Substitutions in a minibinder against a DUF4268 domain-containing protein

The target was a DUF4268 domain-containing protein from Erysipelotrichales.

Target sequence: MKIDLRDIFPNETTDFTPWLAKNNLIPDIAKTLNIFDNPISLFKTEATIGEYRIDMIYKEKEGEGGLIVENQYENSDSKHLGQVLIYSQLTNISNILWICESVKIEHRRVSDMLKTTSIIPIAIEFHQIDEGYIMNVHAYKKDTPSIISYKLDKDLKVEYRKI

Starting minibinder: SAEEEFKFEAEVALSSAESVAEEYGLSEEEQKEFRGVLRRYIAQRRPEIAIRIAEKLMAANEKQGGEVNLSDHLAEVQQ

Here is the predicted structure of the unmutated complex.
Amino acid sequence: MKIDLRDIFPNETTDFTPWLAKNNLIPDIAKTLNIFDNPISLFKTEATIGEYRIDMIYKEKEGEGGLIVENQYENSDSKHLGQVLIYSQLTNISNILWICESVKIEHRRVSDMLKTTSIIPIAIEFHQIDEGYIMNVHAYKKDTPSIISYKLDKDLKVEYRKI
Amino acid sequence: SAEEEFKFEAEVALSSAESVAEEYGLSEEEQKEFRGVLRRYIAQRRPEIAIRIAEKLMAANEKQGGEVNLSDHLAEVQQ
């Protein structure tokens, strides 16, 4: 049975984003999507640049690559799409995971047309099962959309993941 | 264990069907048909095929903006 993300993580900034960081989910997603040749690690959360605040920044451990992660408890919209593009220009980081409640097809198509900035829209869905949860990560990478799935126990600890 | 992985992949396939049903706007009859196809692969101990079908249906709908019905896409992705 599908569960509202807010029922598990009442607050994005204090519950969801820290949970992502604690469980190393972003590095595993990035590896599965082949975004970088090397492992990445968390560089900053709530990174401020001028008037802007970026949810998460990851960097390659043995490379020059960076990844911006923007989380929102809303459906995709043009405002947030514009924000992540601004973040990319301010940081010179060209890879973005854009995590939304759902991703409209027009925003997926705009993401696919960009040449210098790589935006991968992601929708995360939780489903309750007898022994915890299944988390499905719907990644809309250009030409190769995929579902990355995790089994979580009742305490939201990852029990199964592909390395 | 191998049995735990099988159960996990089967649950992934079936939960992914809910997402496909929402994206295509499936009727209750269409959802039953679609779940039946996925359950047939699970019964054959091939849940990875059921997951791939869900992924390909997402891709097909994205490219065509929802113009092709589920039955046509389902036949295509099983080939």

The structures and binding effects described here, however plausible, were computed and not measured.

The first step made F8→W + S15→T + E22→I in the binder's first helix. The starting design had no reliable placement on the target, so the old residues had no assignable contacts. These substitutions tended to leave predicted binding alone. The variant found no definite position either, and the starting design remained the reference, the best design so far.

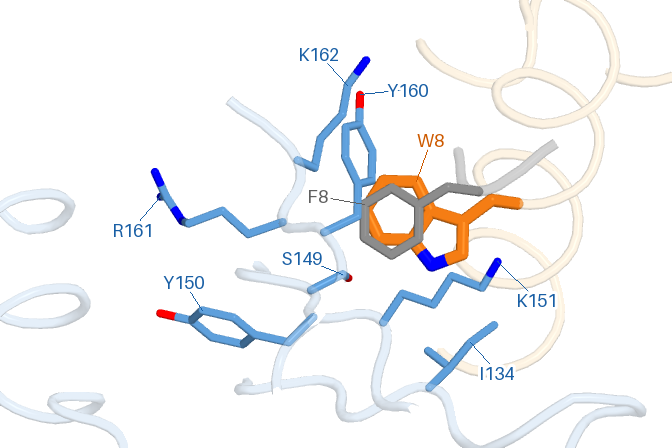
F8→W near target I134, K151, Y160 and K162, with the old side chain gray, the new one orange and target residues blue. Throughout, dashed lines are the polar contacts of just the one model drawn; the discussion ignores those that don't recur across predictions.

Next came S16→R, at another serine in the first helix with no known partner. Introducing it improved predicted binding, and the variant became the reference. The binder now had a defined position, with R16 lying against target I147 and hydrogen bonding to target S149. Arginine's long stem and polar tip probably anchored the helix to a strand that serine could hardly reach.

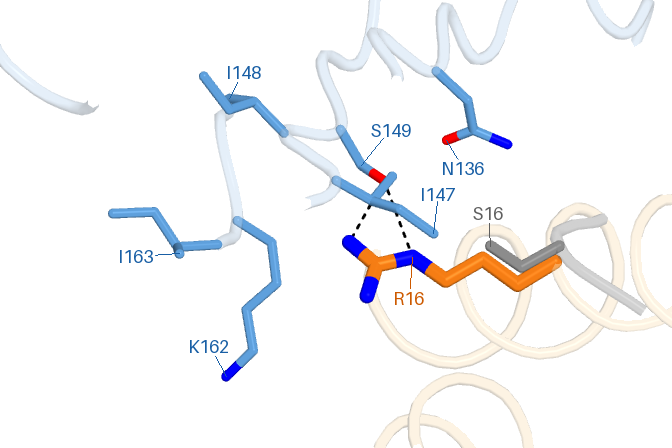
S16→R with target I147, S149 and K162.

S15→V + M58→F involved two helices. Binder S15, in the first, touched target H127 and hydrogen bonded to N136, while binder M58, in the third, rested on target H138 and I147. Honestly, this mutant looked like a step backward in the prediction. F58 extended its contacts to target Y140, P145 and S146, but V15, though touching target H127 and I134, could not make the hydrogen bond. That loss may have outweighed the broader packing.

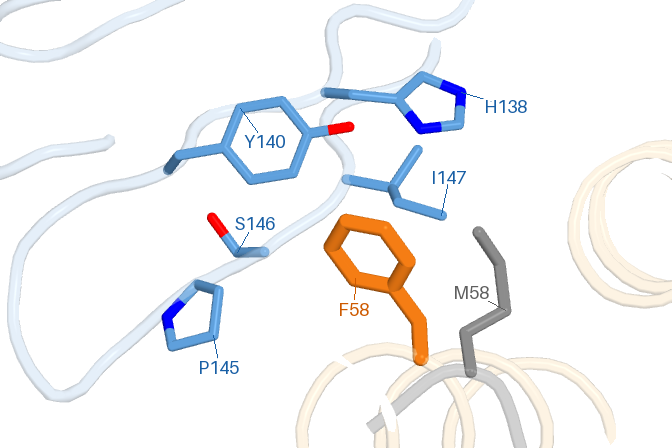
M58→F with target H138, Y140, P145, S146 and I147.

I51→D + E62→Y altered the third helix, where I51 leaned on target K162 and E62 formed a salt bridge with target R108. In this variant, the modelled association was weaker than in the reference. D51 paired with target K162, and Y62 lay against target I105, R108 and R109, hydrogen bonding to R109 and D112. These new contacts did not explain the decline, though giving up the nonpolar contact at 51 or the charge at 62 may have been costly.

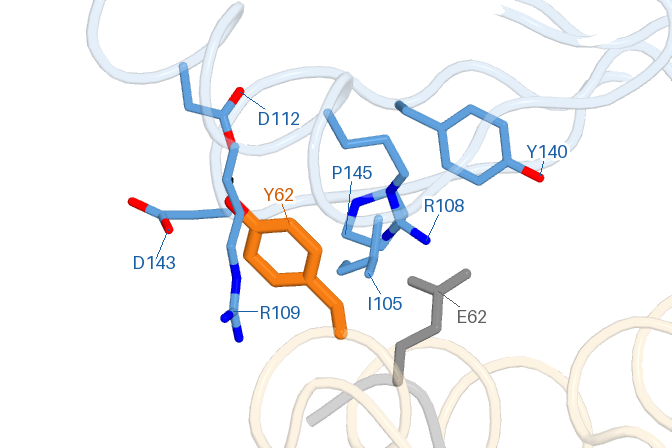
E62→Y with target I105, R108, R109 and D112.

E11→P + E62→Q replaced a first-helix glutamate that lay on target I129 and I134, along with the one paired with target R108. It seemed from the prediction that this variant bound far less strongly than the reference. It could no longer be placed reliably. Proline lacks the backbone NH that a helix needs, and glutamine cannot form a salt bridge, so either could have been responsible.

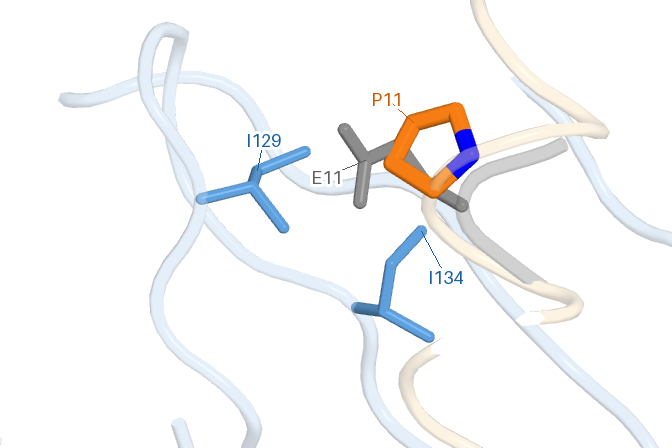
E11→P beside target I129 and I134, with the variant laid onto the earlier design's pose.

Consider E18→P, further along the first helix. The glutamate touched target M1 and H127 and hydrogen bonded to H127 and the backbone of K2. The substitution tended to worsen predicted binding. P18 made no lasting contact, and binder E22 lost its salt bridge to target K2. Proline probably both removed a polar tether to the target's N-terminus and disturbed the helix.

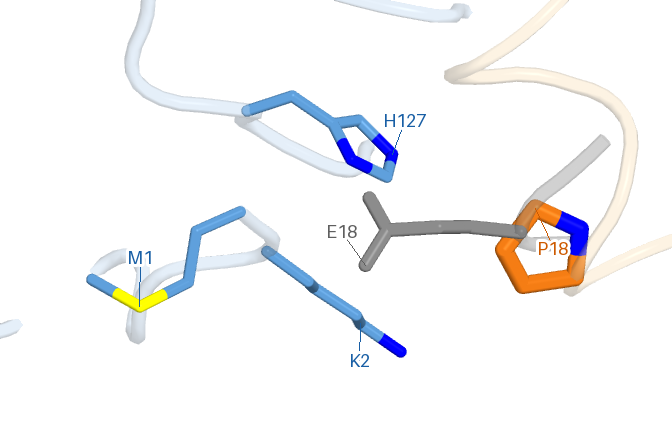
E18→P with target M1, K2 and H127.

S15→V was then made alone, replacing the serine that touched target H127 and hydrogen bonded to N136. The result was a decline in predicted binding. Valine met target H127 and I134, but the hydrogen bond vanished and binder E11 came away from target I129 and I134. This site appeared to need the hydroxyl, and a side chain branched so near the backbone may also have nudged the helix. Valine alone could thus account for the earlier decline alongside M58→F.

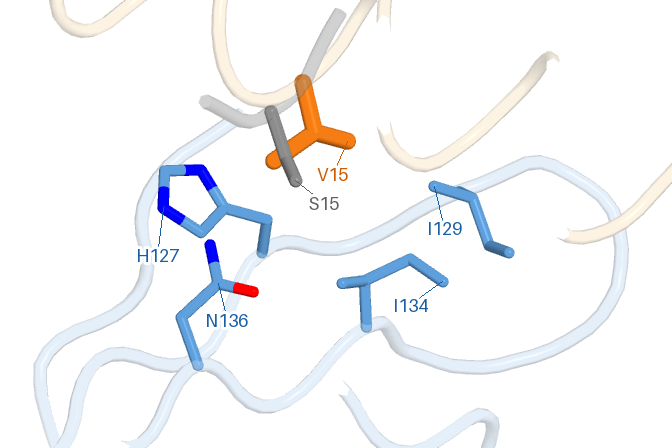
S15→V with target H127, I129, I134 and N136.

The following step was F8→Q + E18→R + E62→K. Binder F8 nestled among target I134, K151, Y160, R161 and K162, while binder E18 held target H127 and the N-terminus, and binder E62 paired with target R108. This mutant looked like a large step backward in computed binding, and it had no dependable position on the target. It had lost a broad aromatic contact and put positive charges near target K2 and R108. Each change was plausibly harmful, but their shares could not be separated.

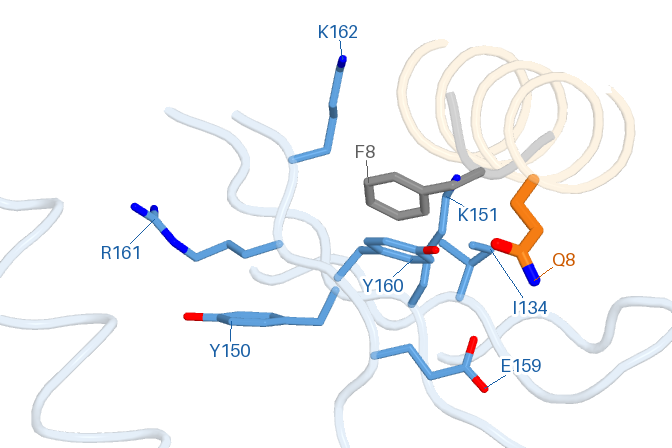
F8→Q with target I134, K151, Y160, R161 and K162.

K32→E + M58→F + K63→I changed the second and third helices. Neither lysine had a steady partner on the target, and M58 rested on target H138 and I147. In this variant, the predicted association was far stronger than in the reference, and all three substitutions were carried forward. F58 spread across target H138, Y140, P145, S146 and I147, and I63 settled on target P145, while E32 stayed out of contact. Binder R16 also gained hydrogen bonds to the backbone of target I147 and K162. Better nonpolar coverage around target P145 was a likely reason, though no single substitution could be credited.

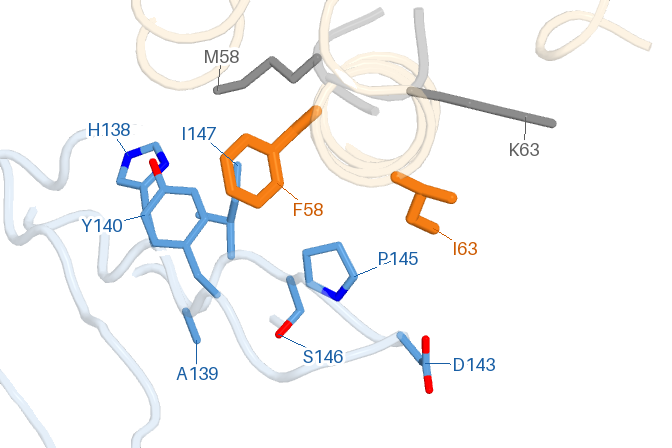
M58→F and K63→I with target H138, Y140, P145 and I147.

V12→H replaced a small first-helix side chain that sat against target S149. This variant seemed to bind far less strongly than the new reference in the prediction. No convincing arrangement of the complex remained. A larger, polar ring probably could not fit where the helix lay so close to the target strand.

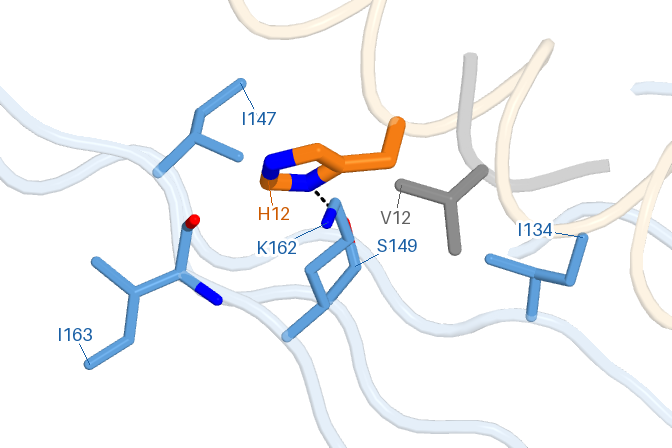
V12→H with target I134, I147 and S149.

Consider next R16→S + E22→K + F58→M. Binder R16 hydrogen bonded to target S149 and the backbone of I147 and K162, binder E22 sat near the like-charged target E125, and binder F58 covered the patch around target Y140 and P145. The combination greatly worsened predicted binding. S16 only grazed target N136 and I147, and M58 left the patch, making a backbone hydrogen bond to target R108. K22 exchanged one like-charged neighbor for another, target K2. Losing both the arginine and the aromatic ring probably explained much of the drop.

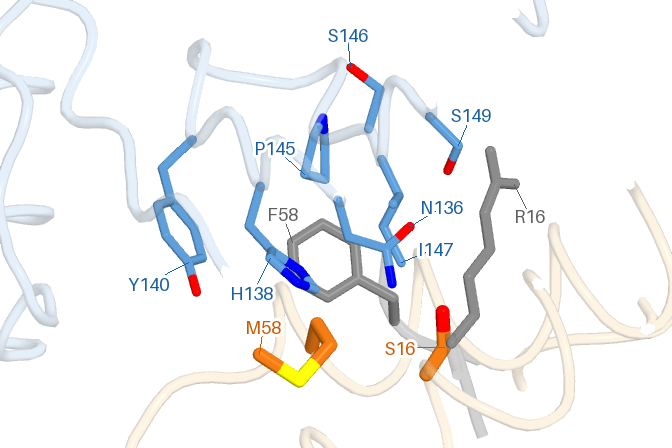
F58→M and R16→S with target N136, H138, Y140, I147 and S149.

E11→D + E23→L changed two first-helix glutamates, E11 lying on target I129 and I134, and E23 only brushing target R108 and Y140. Introducing the pair improved predicted binding, and this variant became the reference. D11 kept the same partners, while L23 made no persistent contact. Binder S15 now also touched target I134, and binder E18 regained a hydrogen bond to the backbone of target K2 that it had lost when F58 was adopted. The helix may have seated a little differently, but the contacts offered no clear explanation.

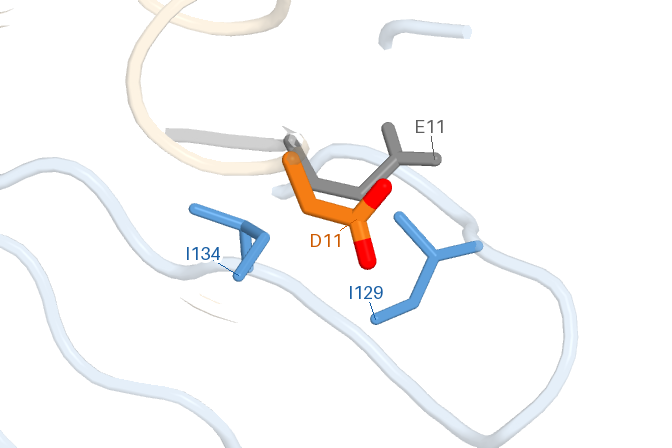
E11→D with target I129 and I134.

In S15→V + E67→K, the serine touched target H127 and I134 and hydrogen bonded to N136, whereas E67, in a binder loop, had no regular partner. Honestly, the mutant looked like a major setback for predicted binding. V15 kept the packing without the hydrogen bond, and K67 remained out of contact. Binder E18 lost its bond to the target K2 backbone, and binder E62 its salt bridge to target R109. The valine was the likelier cause, given its earlier behavior.

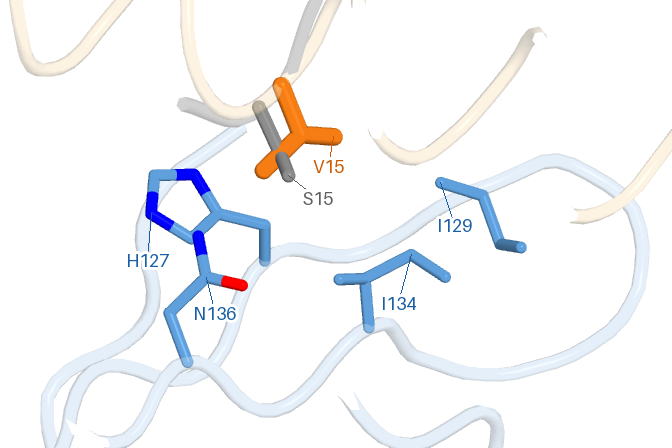
S15→V, from the variant with E67→K, with target H127, I134 and N136.

K7→N + E22→Y + F58→H came next. Binder K7 skimmed target D130 and E131, binder E22 formed a salt bridge with target K2 despite lying near E125, and binder F58 spanned the patch from target H138 to I147. In this variant, the modelled association was far weaker than in the reference. N7 and Y22 found no stable partners, and H58 retained only target I147. Binder E55 also let go of target S146 and I147. A smaller, more polar ring seemed a poor cover for the patch, though the lost salt bridge may have contributed too.

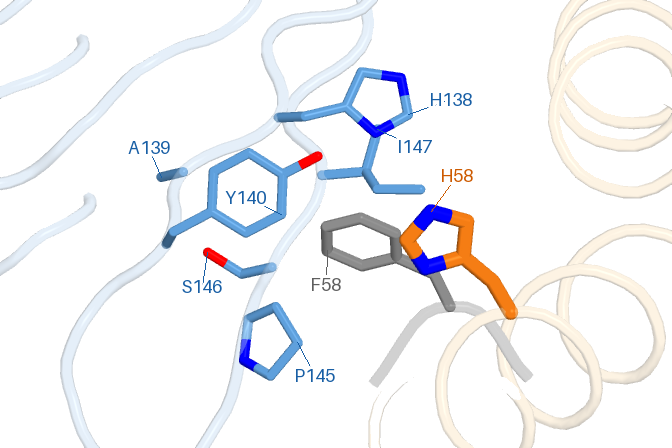
F58→H with target H138, Y140, P145 and I147.

S15→V was also tried alone on this reference, again replacing the serine that lay on target H127 and I134 and bonded to N136. The prediction suggested that it bound far less strongly. Valine kept the packing but not the hydrogen bond, and binder D11, E18 and E62 lost contacts with target I129, K2 and R109, respectively. E67→K was therefore not needed for a large drop. The small, polar serine appeared to help set the fit of the whole interface.

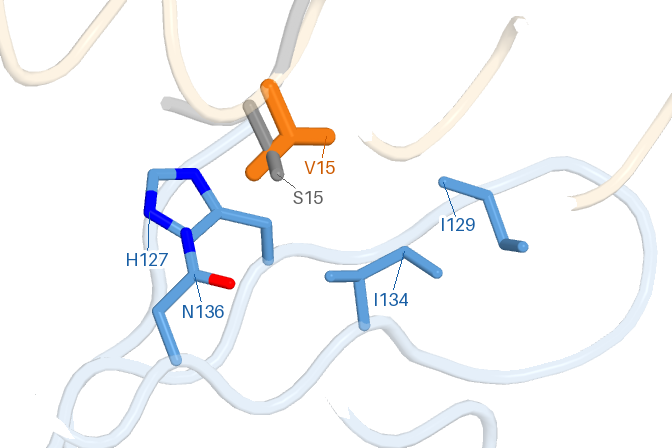
S15→V alone, with target H127, I129, I134 and N136.

Consider S19→N + A59→L + I63→K. In the first helix, S19 hydrogen bonded to target E125, and in the third, A59 just reached target P145 while I63 rested on it. The set tended to worsen predicted binding. N19 kept the hydrogen bond and added contact with target H138, and L59 met target P145, but K63 lost touch with it. Binder E55 came off target S146 and I147, and binder E62 no longer packed against target R108. The bulkier leucine or the loss of isoleucine may have shifted the third helix.

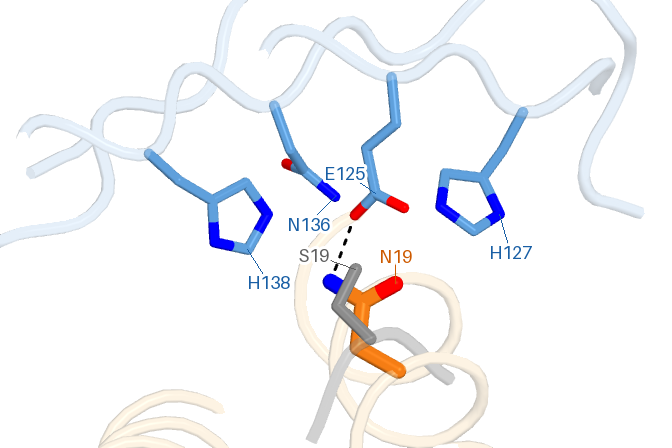
S19→N with target E125, H127, N136 and H138.

F58→L replaced only the binder ring that covered target H138, Y140, P145, S146 and I147. Introducing it brought a decline in predicted binding, and the reference was retained. L58 merely brushed target H138 and I147, and binder E55 again lost its hold on target S146 and I147. Being hydrophobic was evidently not enough here, and the breadth and flat face of phenylalanine probably mattered.

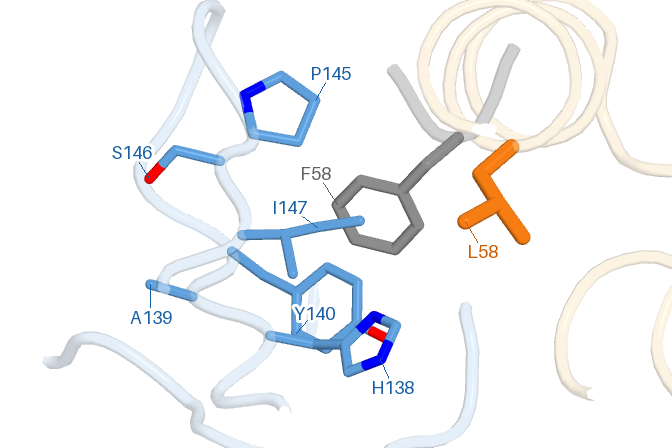
F58→L with target H138, Y140, P145, S146 and I147.

The best design overall carried E11→D + S16→R + E23→L + K32→E + M58→F + K63→I. It was predicted to bind far better than the starting design, with a confidently modelled interface.

Final minibinder: SAEEEFKFEADVALSRAESVAELYGLSEEEQEEFRGVLRRYIAQRRPEIAIRIAEKLFAANEIQGGEVNLSDHLAEVQQ

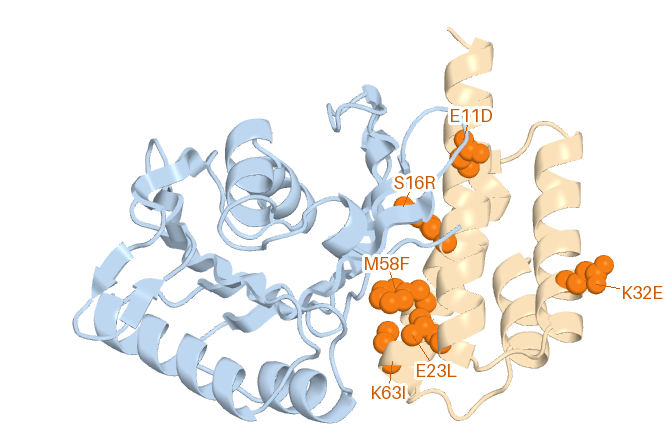
The whole final complex, with the target pale blue, the binder pale orange and the side chains that differ from the start as orange spheres.

The predictions favored a binder that laid its first helix along the target's strands and its third over the patch around target P145. On the first helix, the clearest preferences were for a small side chain at 12 against target S149, serine at 15 to hydrogen bond with target N136, and arginine at 16 to reach target I147 and S149. Glutamate at 18 tethered target H127 and K2. Binder F8, set among target I134, Y160 and K162, and the acids at binder 11 and 22 belonged to the favored interface too, but were never changed alone.

On the third helix, the predictions favored phenylalanine at 58 across target H138, Y140, P145 and I147. Less directly, they supported isoleucine at 63 on target P145 and glutamate at 62 facing target R108 and R109. They argued against proline within the first helix, histidine at 12, valine at 15, and smaller or more polar side chains at 58, and more tentatively against positive charges at 18, 22 and 62, where the target presented its own.